Researcher: The target is a DUF6883 domain-containing protein from the Microgenomates group.

Its sequence: MKLPFKEKACIPKEKLTDYILSESHPVGSSKAKFFRGLGFDETNVDQLAKSILKVARTNNVKSVRKFTYGTNYIVEGVIETPIGKAVKITTVWFMKTEKSRPSFVTAYPV

The starting minibinder, 80 residues long: QLTALEGLKKALKDNKDSPEGYEYKEIYAMYKVIKARGVSEEVLSRVSFDAFESIFNYVFSLDLSPEERIDLLIKLVEAQ

Predicted starting complex, target first:
């Protein structure tokens, strides 16, 4: 019901700085506008990371999607934001096997 | 069954009003990026939607720079 190995979930640092918060990223720029509009930026990226990890660790898995190379686990949860709003987000976690640590793929608004 | 392009167009249409649509927009954006980087129509036409989605999610789970992700995605797509 919870994300397997949730305490070992990880977020590569560059996924937040170069993708989630990058307004020039060809794939992620609309997400960057969303998260920056909530007050996240380069000065508080650690807060964003902790918020995303808390979603993965404290909420039930909403859905599981199996692929050839592994499995995505979808976890929704509410985060507190620098501007003081609480918002609900979806987080996506990839596991190569059922014994792998969950690796952050992406996040977006519900 | 469906090619990558056919499946992405269907997924975008089916999810235009849902949160899952964010995911498919990003997958489609990356499809366009690798095509612009010179992956041929012949190669792209033989990649199934399921394979492309799987490769995308795998590559985006890795601790790589943006350019390294594009390069690996191309390599895996061309290996299909």
């Amino acid at each position: 019901m919870k994300l397997p190995f949730k305490e070992k979930a990880c977020i590569p640092k560059e996924k937040l700085t170069d993708y989630i918060l990058s307004e020039s990223h060809p794939v992620g720029s609309s997400k960057a506008k969303f998260f920056r509009g909530l007050g996240f930026d380069e000065t508080n990226v650690d807060q964003l990371a902790k918020s995303i990890l808390k979603v993965a660790r404290t909420n039930n898995v909403k859905s599981v999607r199996k692929f050839t190379y592994g499995t995505n686990y979808i976890v929704e949860g509410v985060i507190e934001t620098p501007i003081g709003k609480a918002v609900k987000i979806t987080t996506v976690w990839f596991m190569k096997t059922e014994k792998s640590r969950p690796s952050f793929v992406t996040a977006y608004p519900v | 069954q469906l090619t990558a392009l056919e499946g992405l167009k269907k997924a975008l249409k089916d999810n235009k009003d849902s949160p899952e649509g964010y995911e498919y927009k990003e997958i489609y954006a990356m499809y366009k990026v690798i095509k612009a980087r010179g992956v041929s129509e012949e190669v792209l036409s033989r990649v199934s939607f399921d394979a492309f989605e799987s490769i995308f999610n795998y590559v985006f789970s890795l601790d790589l720079s943006p350019e390294e992700r594009i390069d690996l995605l191309i390599k895996l797509v061309e290996a299909q």

What is the site like?

Modeller: It spans strands rich in aromatic residues, with neighbouring helices and loops that add charged groups. Every structure and binding effect here is computed, not measured.

Researcher: The first trial is Pro19Phe/Tyr22Trp. Binder Pro19 touches target Val110, and Tyr22 meets target Tyr108 and Pro109. With only these changes, would binding stay the same?

Modeller: Yes, about the same is predicted, so the starting design stays. Both new rings reach further across the target, without evident benefit.

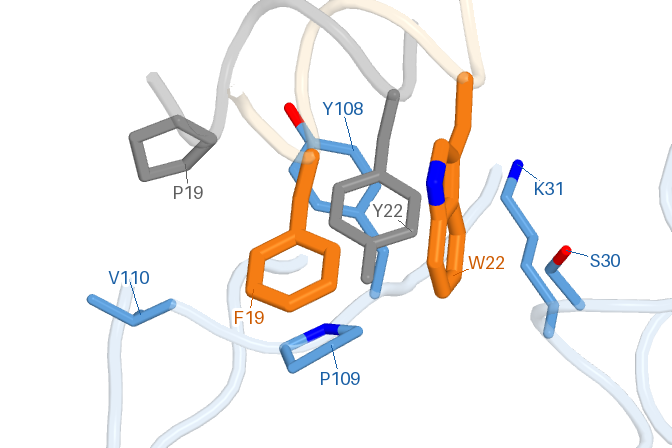
Pro19Phe/Tyr22Trp, old side chains gray and new orange, with target Lys31, Tyr108 and Val110 in blue. The close-ups each come from a single predicted structure, whose polar contacts are dashed; some don't hold up in repeat predictions, and the text doesn't count them.

Researcher: Binder Phe60's backbone hydrogen-bonds to target Lys15, which Arg69 also touches. Would Phe60Met/Arg69Glu be a stronger or weaker candidate?

Modeller: Stronger, by prediction, and it becomes the working design. Met60 adds contact with target Tyr19, while Glu69 forms a salt bridge with target Lys15 and a hydrogen bond to His25. Turning repulsion into attraction probably helps, though neither mutation is tested alone.

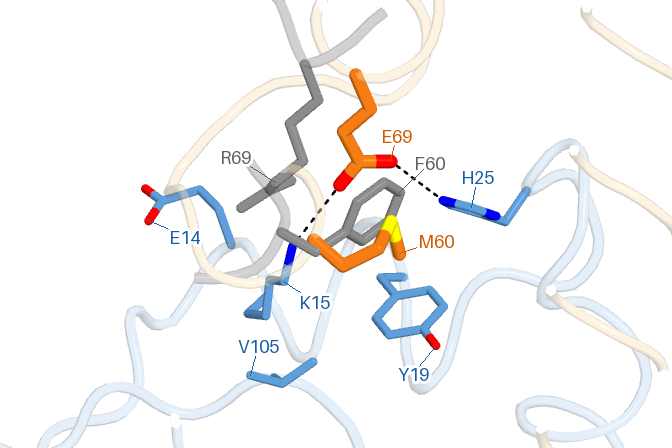
Phe60Met/Arg69Glu beside target Lys15, Tyr19 and His25.

Researcher: Binder Ser61 contacts target Phe94 and Ser103; Asp63 lies by target Pro12 and Glu14. Is binding better after Ser61Asp/Asp63Glu?

Modeller: No, it's predicted to be far worse, with no reliable placement of the binder. A charge against target Phe94 may be costly.

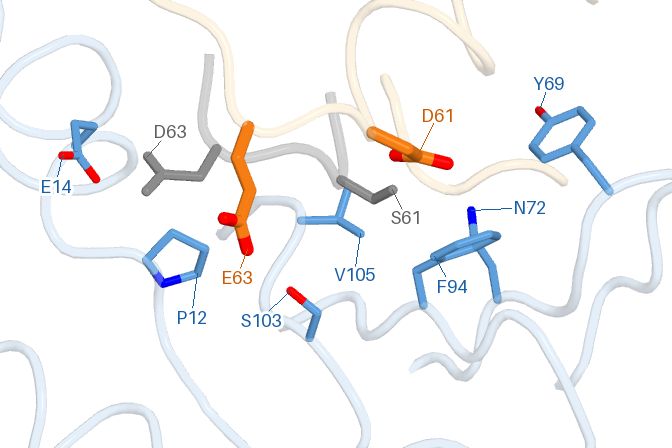
Ser61Asp/Asp63Glu near target Pro12, Glu14 and Phe94.

Researcher: Tyr58Trp/Asp63Ser/Glu69Trp replaces a ring against target Tyr69 and Phe94, the acid near target Glu14, and target Lys15's partner. Would binding hold steady?

Modeller: No, it's expected to decrease. Binder Trp58 also reaches target Lys96, but Trp69 merely rests against target Lys15 and Tyr19. The lost salt bridge may outweigh the added packing.

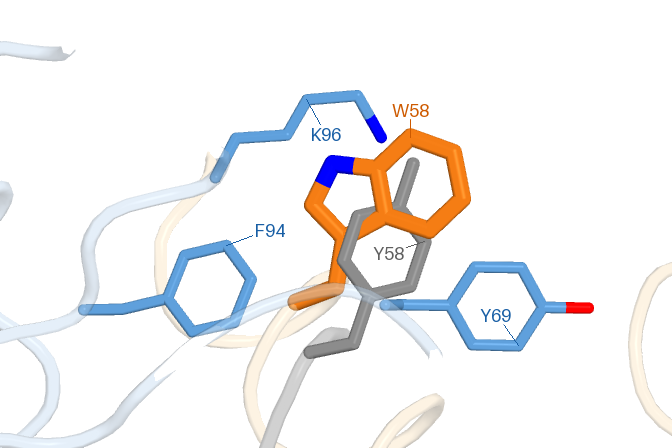
Tyr58Trp with target Tyr69, Phe94 and Lys96.

Researcher: Tyr22Thr/Ser54Tyr/Glu69Ser alters the ring on target Tyr108, a serine contacting target Phe67 and Thr68, and that same bridge. Stronger or weaker?

Modeller: Neither; it's modelled as equivalent and isn't kept. Binder Thr22 retains only target Tyr108 and Ser69 disengages, but Tyr54 lies against target Phe67, Tyr69 and Phe94, perhaps compensating.

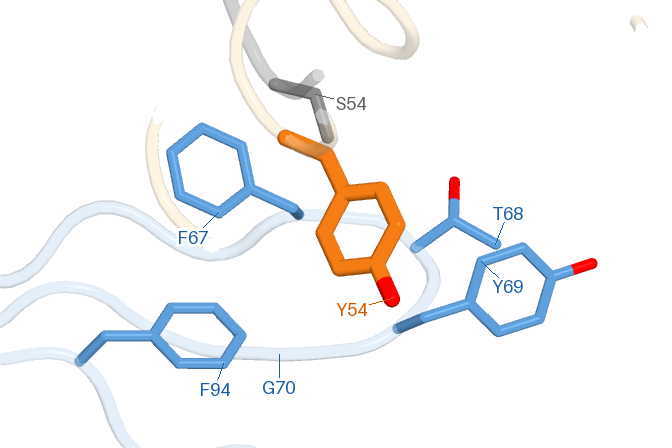
Ser54Tyr among target Phe67, Tyr69 and Phe94.

Researcher: Tyr22Phe/Met60Leu/Glu69Ile changes the residues touching target Tyr108, Tyr19 and Lys15, respectively. Is binding better, or not?

Modeller: Far worse, the prediction says, and no convincing complex emerges. Isoleucine cannot form the salt bridge, but neither could serine, so that alone is an incomplete explanation.

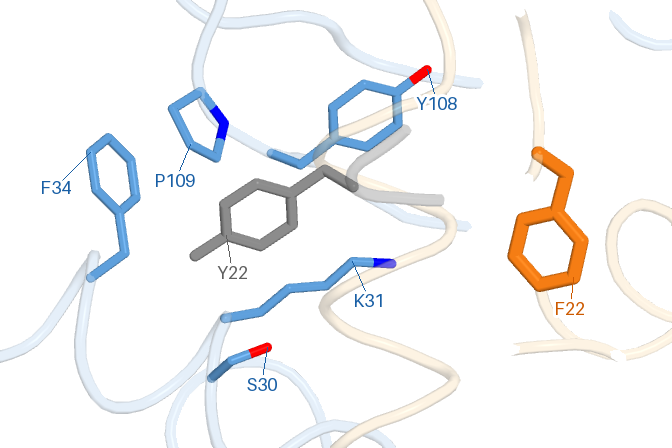
Tyr22Phe overlaid on the working design's pose, by target Lys31, Tyr108 and Pro109.

Researcher: Binder Glu53 and Glu69 pair with target Arg65 and Lys15. If Glu53Val/Glu69Tyr were the only difference, would binding remain the same?

Modeller: No, computed binding decreases. The valine makes no lasting contact, and the tyrosine only hydrogen-bonds to target Lys15. Giving up both charge pairs is the likely cost.

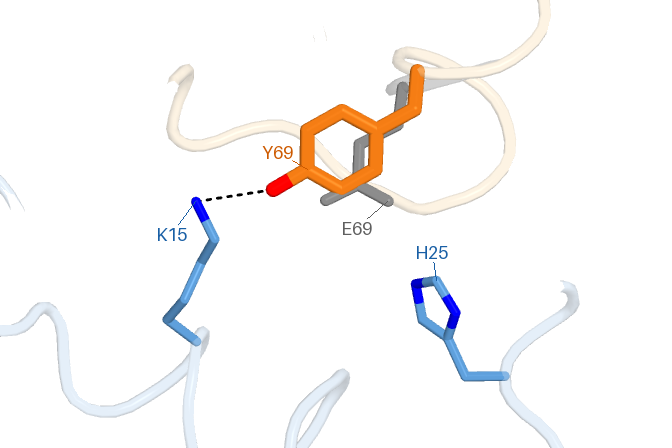
Glu69Tyr beside target Lys15 and His25.

Researcher: Binder Tyr22 touches target Lys31, Tyr108 and Pro109, while Ser54 hydrogen-bonds to target Thr68's backbone. Would Tyr22Trp/Ser54Ala be stronger or weaker?

Modeller: Far stronger, as modelled, making it the working design. Trp22 extends to target Ser30, and Ala54 grazes target Phe67 and Tyr69. The broad ring and small nonpolar group may fit well together; tryptophan brought no gain alongside Pro19Phe, so it can't take sole credit.

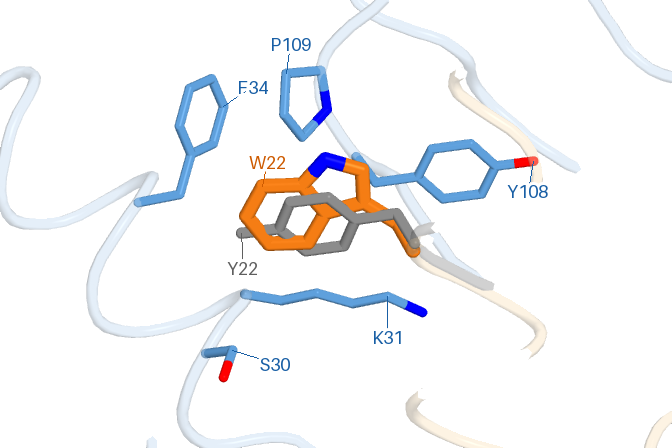
Tyr22Trp with target Ser30, Lys31, Tyr108 and Pro109.

Researcher: Trp22Tyr/Glu23Leu/Met30Tyr replaces that tryptophan, an acid paired with target Lys31, and a methionine on target Val27. Does binding improve?

Modeller: No, it's predicted to be far worse. Binder Tyr30 gains a hydrogen bond to target His25, but positions 22, 23 and 26 all lose contacts with target Lys31, which may explain the drop.

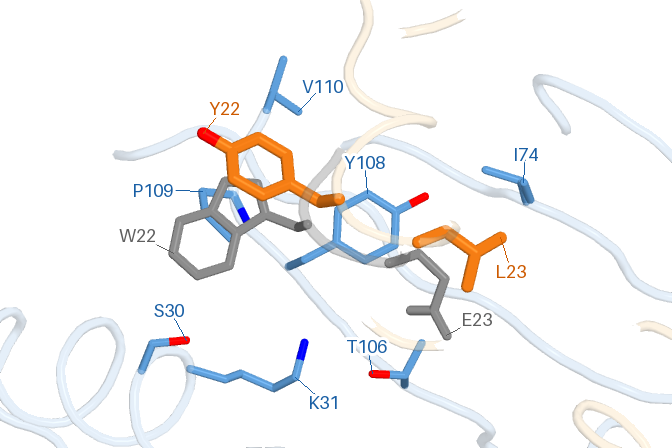
Trp22Tyr/Glu23Leu near target Ser30, Lys31 and Tyr108.

Researcher: Binder Tyr58 leans on target Tyr69, and Pro66 on target His25 and Pro26. Would Tyr58Leu/Pro66Asn leave binding unchanged?

Modeller: No, a large decrease is predicted. Both replacements keep those partners, so their contacts don't explain it.

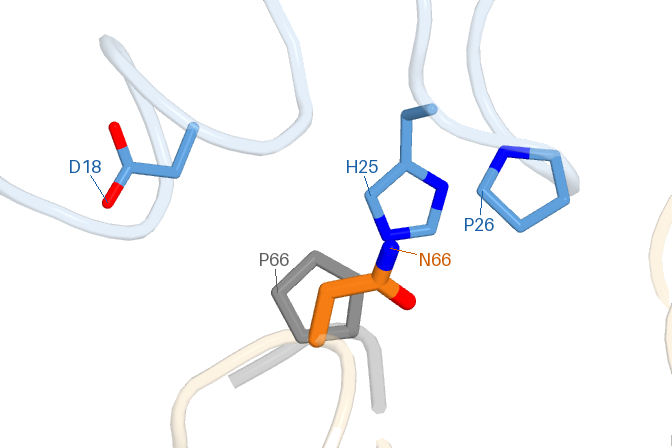
Pro66Asn beside target Asp18, His25 and Pro26.

Researcher: Binder Gly21 has no regular target partner, while Tyr58 has target Tyr69. Is Gly21Asp/Tyr58Asp a stronger or weaker candidate?

Modeller: Much weaker, by prediction, with no dependable bound arrangement. Aspartate probably suits that aromatic patch poorly, though either mutation could be responsible.

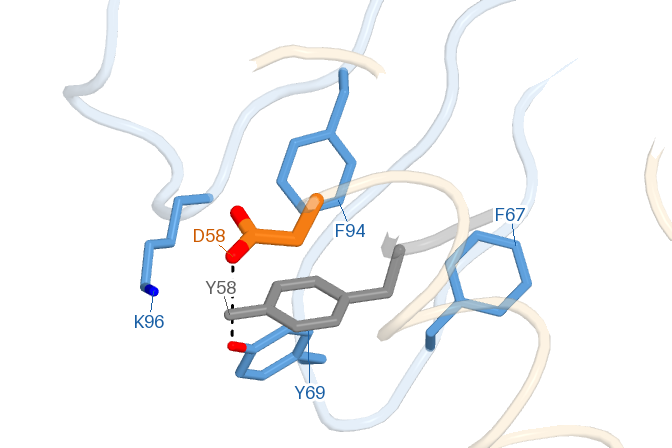
Tyr58Asp near target Phe67, Tyr69 and Phe94.

Researcher: Binder Glu23 pairs with target Lys31, Ile55 lacks steady contact, and Asn57 touches target Phe67. Is binding better after Glu23Leu/Ile55Met/Asn57Leu?

Modeller: Better, yes, in the prediction, and this becomes the working design. Leu23 stays on target Tyr108, Met55 reaches target Tyr69, and Leu57 nestles against target Phe67, Asn72 and Phe94. Covering these aromatic rings with nonpolar side chains plausibly helps.

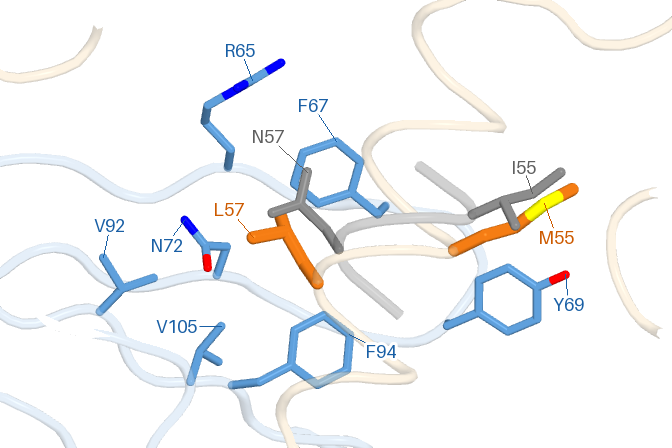
Ile55Met/Asn57Leu with target Phe67, Tyr69, Asn72 and Phe94.

Researcher: Binder Glu20, Glu26 and Glu69 pair with target Lys62, Lys31 and Lys15, respectively. Would binding stay the same with Glu20Asn/Glu26Thr/Glu69Phe?

Modeller: No, it's expected to fall sharply, and the binder's position becomes uncertain. Removing so much charge complementarity at once is a likely cause.

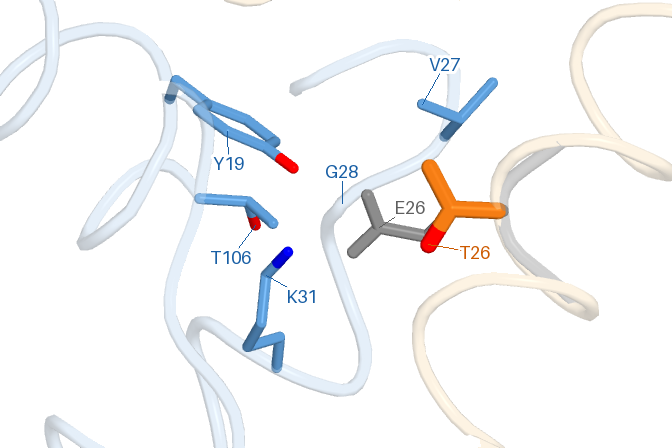
Glu26Thr overlaid on the working design's pose, by target Tyr19, Val27 and Lys31.

Researcher: Binder Glu26 also hydrogen-bonds to target Tyr19, and Glu53 contacts target Arg65 and Phe67. Would Glu26Ile/Glu53Asp be stronger or weaker?

Modeller: Far weaker, as computed. Ile26 touches target Val27 and Lys31 without the hydrogen bond or salt bridge. Asp53 keeps target Arg65 but loses Phe67. The missing polar bonds may matter most.

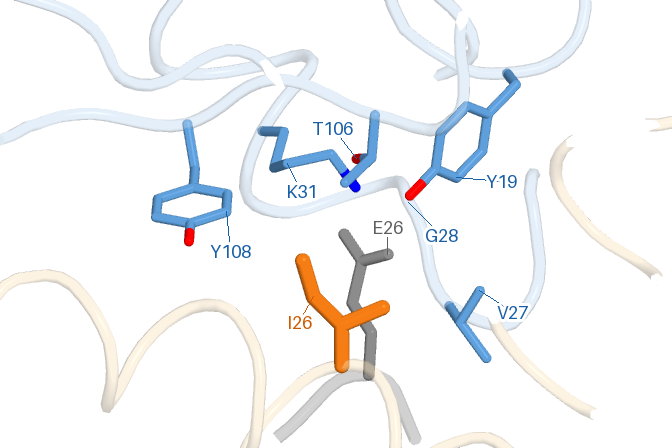
Glu26Ile beside target Tyr19, Val27 and Lys31.

Researcher: Binder Thr3 has no steady partner, Trp22 spans target Ser30, Lys31, Tyr108 and Pro109, and Leu62's backbone bonds to target Lys15. Does Thr3Asn/Trp22Phe/Leu62Lys improve binding?

Modeller: No, predicted binding is worse. Contacts at binder positions 3 and 62 are unchanged, but Phe22 misses target Ser30 and Lys31, suggesting ring size matters.

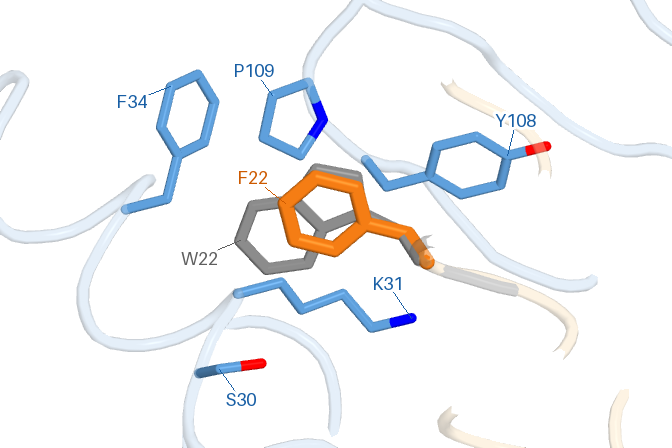
Trp22Phe with target Ser30, Lys31, Tyr108 and Pro109.

Researcher: Trp22Phe/Ala54Glu changes the same tryptophan and the alanine against target Phe67 and Tyr69. Would binding remain the same?

Modeller: No, it's modelled to decrease. Binder Phe22 again falls short, Glu54 loses target Tyr69, and Glu20's bridge to target Lys62 goes. Each could contribute.

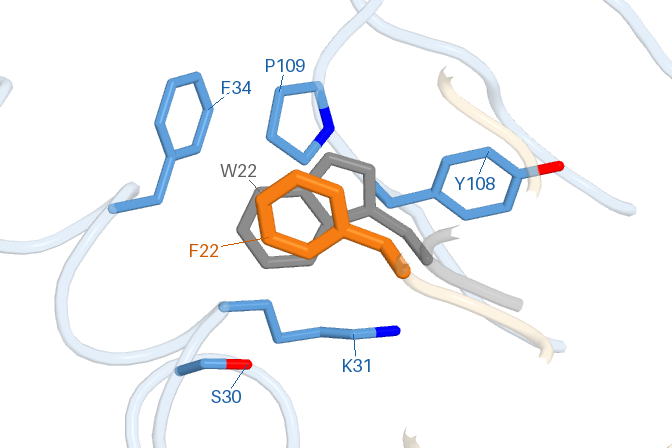
Trp22Phe near target Lys31, Phe34 and Tyr108.

Researcher: Trp22Gln/Met60Phe replaces that tryptophan and the methionine on target Tyr19. A stronger candidate, or weaker?

Modeller: Weaker, the prediction suggests. Gln22 hydrogen-bonds to target Pro109's backbone but loses target Ser30 and Lys31. Phe60 adds target His25 and Val27, possibly crowding binder Glu26, which loses packing nearby.

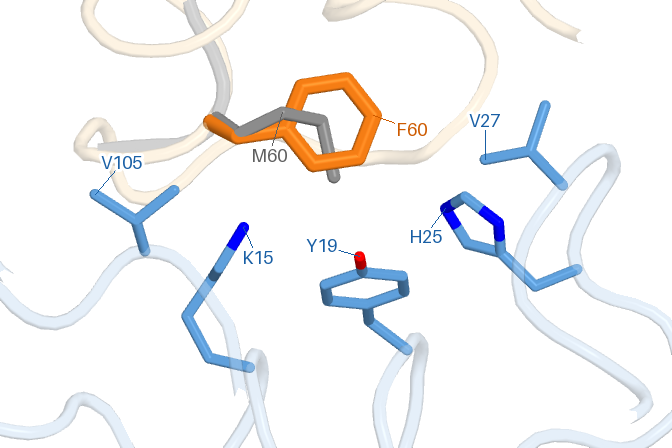
Met60Phe among target Tyr19, His25 and Val27.

Researcher: Which design comes out best overall?

Modeller: The one carrying Tyr22Trp/Glu23Leu/Ser54Ala/Ile55Met/Asn57Leu/Phe60Met/Arg69Glu. It's predicted to bind far better than the start, with a confidently modelled interface.

Its sequence: QLTALEGLKKALKDNKDSPEGWLYKEIYAMYKVIKARGVSEEVLSRVSFDAFEAMFLYVMSLDLSPEEEIDLLIKLVEAQ

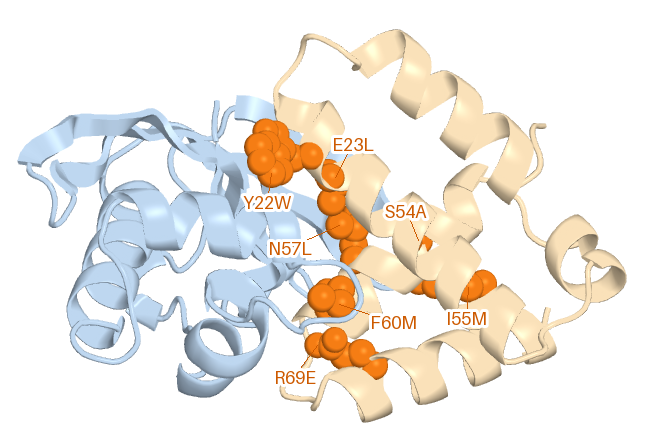
The whole final complex, target pale blue and binder pale orange, with side chains that differ from the start as orange spheres.

Researcher: What does this target want from a binder?

Modeller: The predictions favor nonpolar packing supported by well-placed acids, though the mutations come in groups, so individual roles are inferred. In the binder's second helix, they favor tryptophan at 22, spanning target Lys31 and Tyr108, and glutamate at 26, bonding to target Tyr19 and Lys31. In the fourth helix, Ala54, Met55, Leu57 and Tyr58 cover the patch formed by target Phe67, Tyr69 and Phe94, while flexible Met60 meets target Tyr19. Binder glutamates at 20, 53 and 69 complement target Lys62, Arg65 and Lys15.

The predictions argue against shrinking binder Trp22, removing several of those acids together, or placing acids at binder positions 54, 58 or 61, where they would face the target's aromatic rings.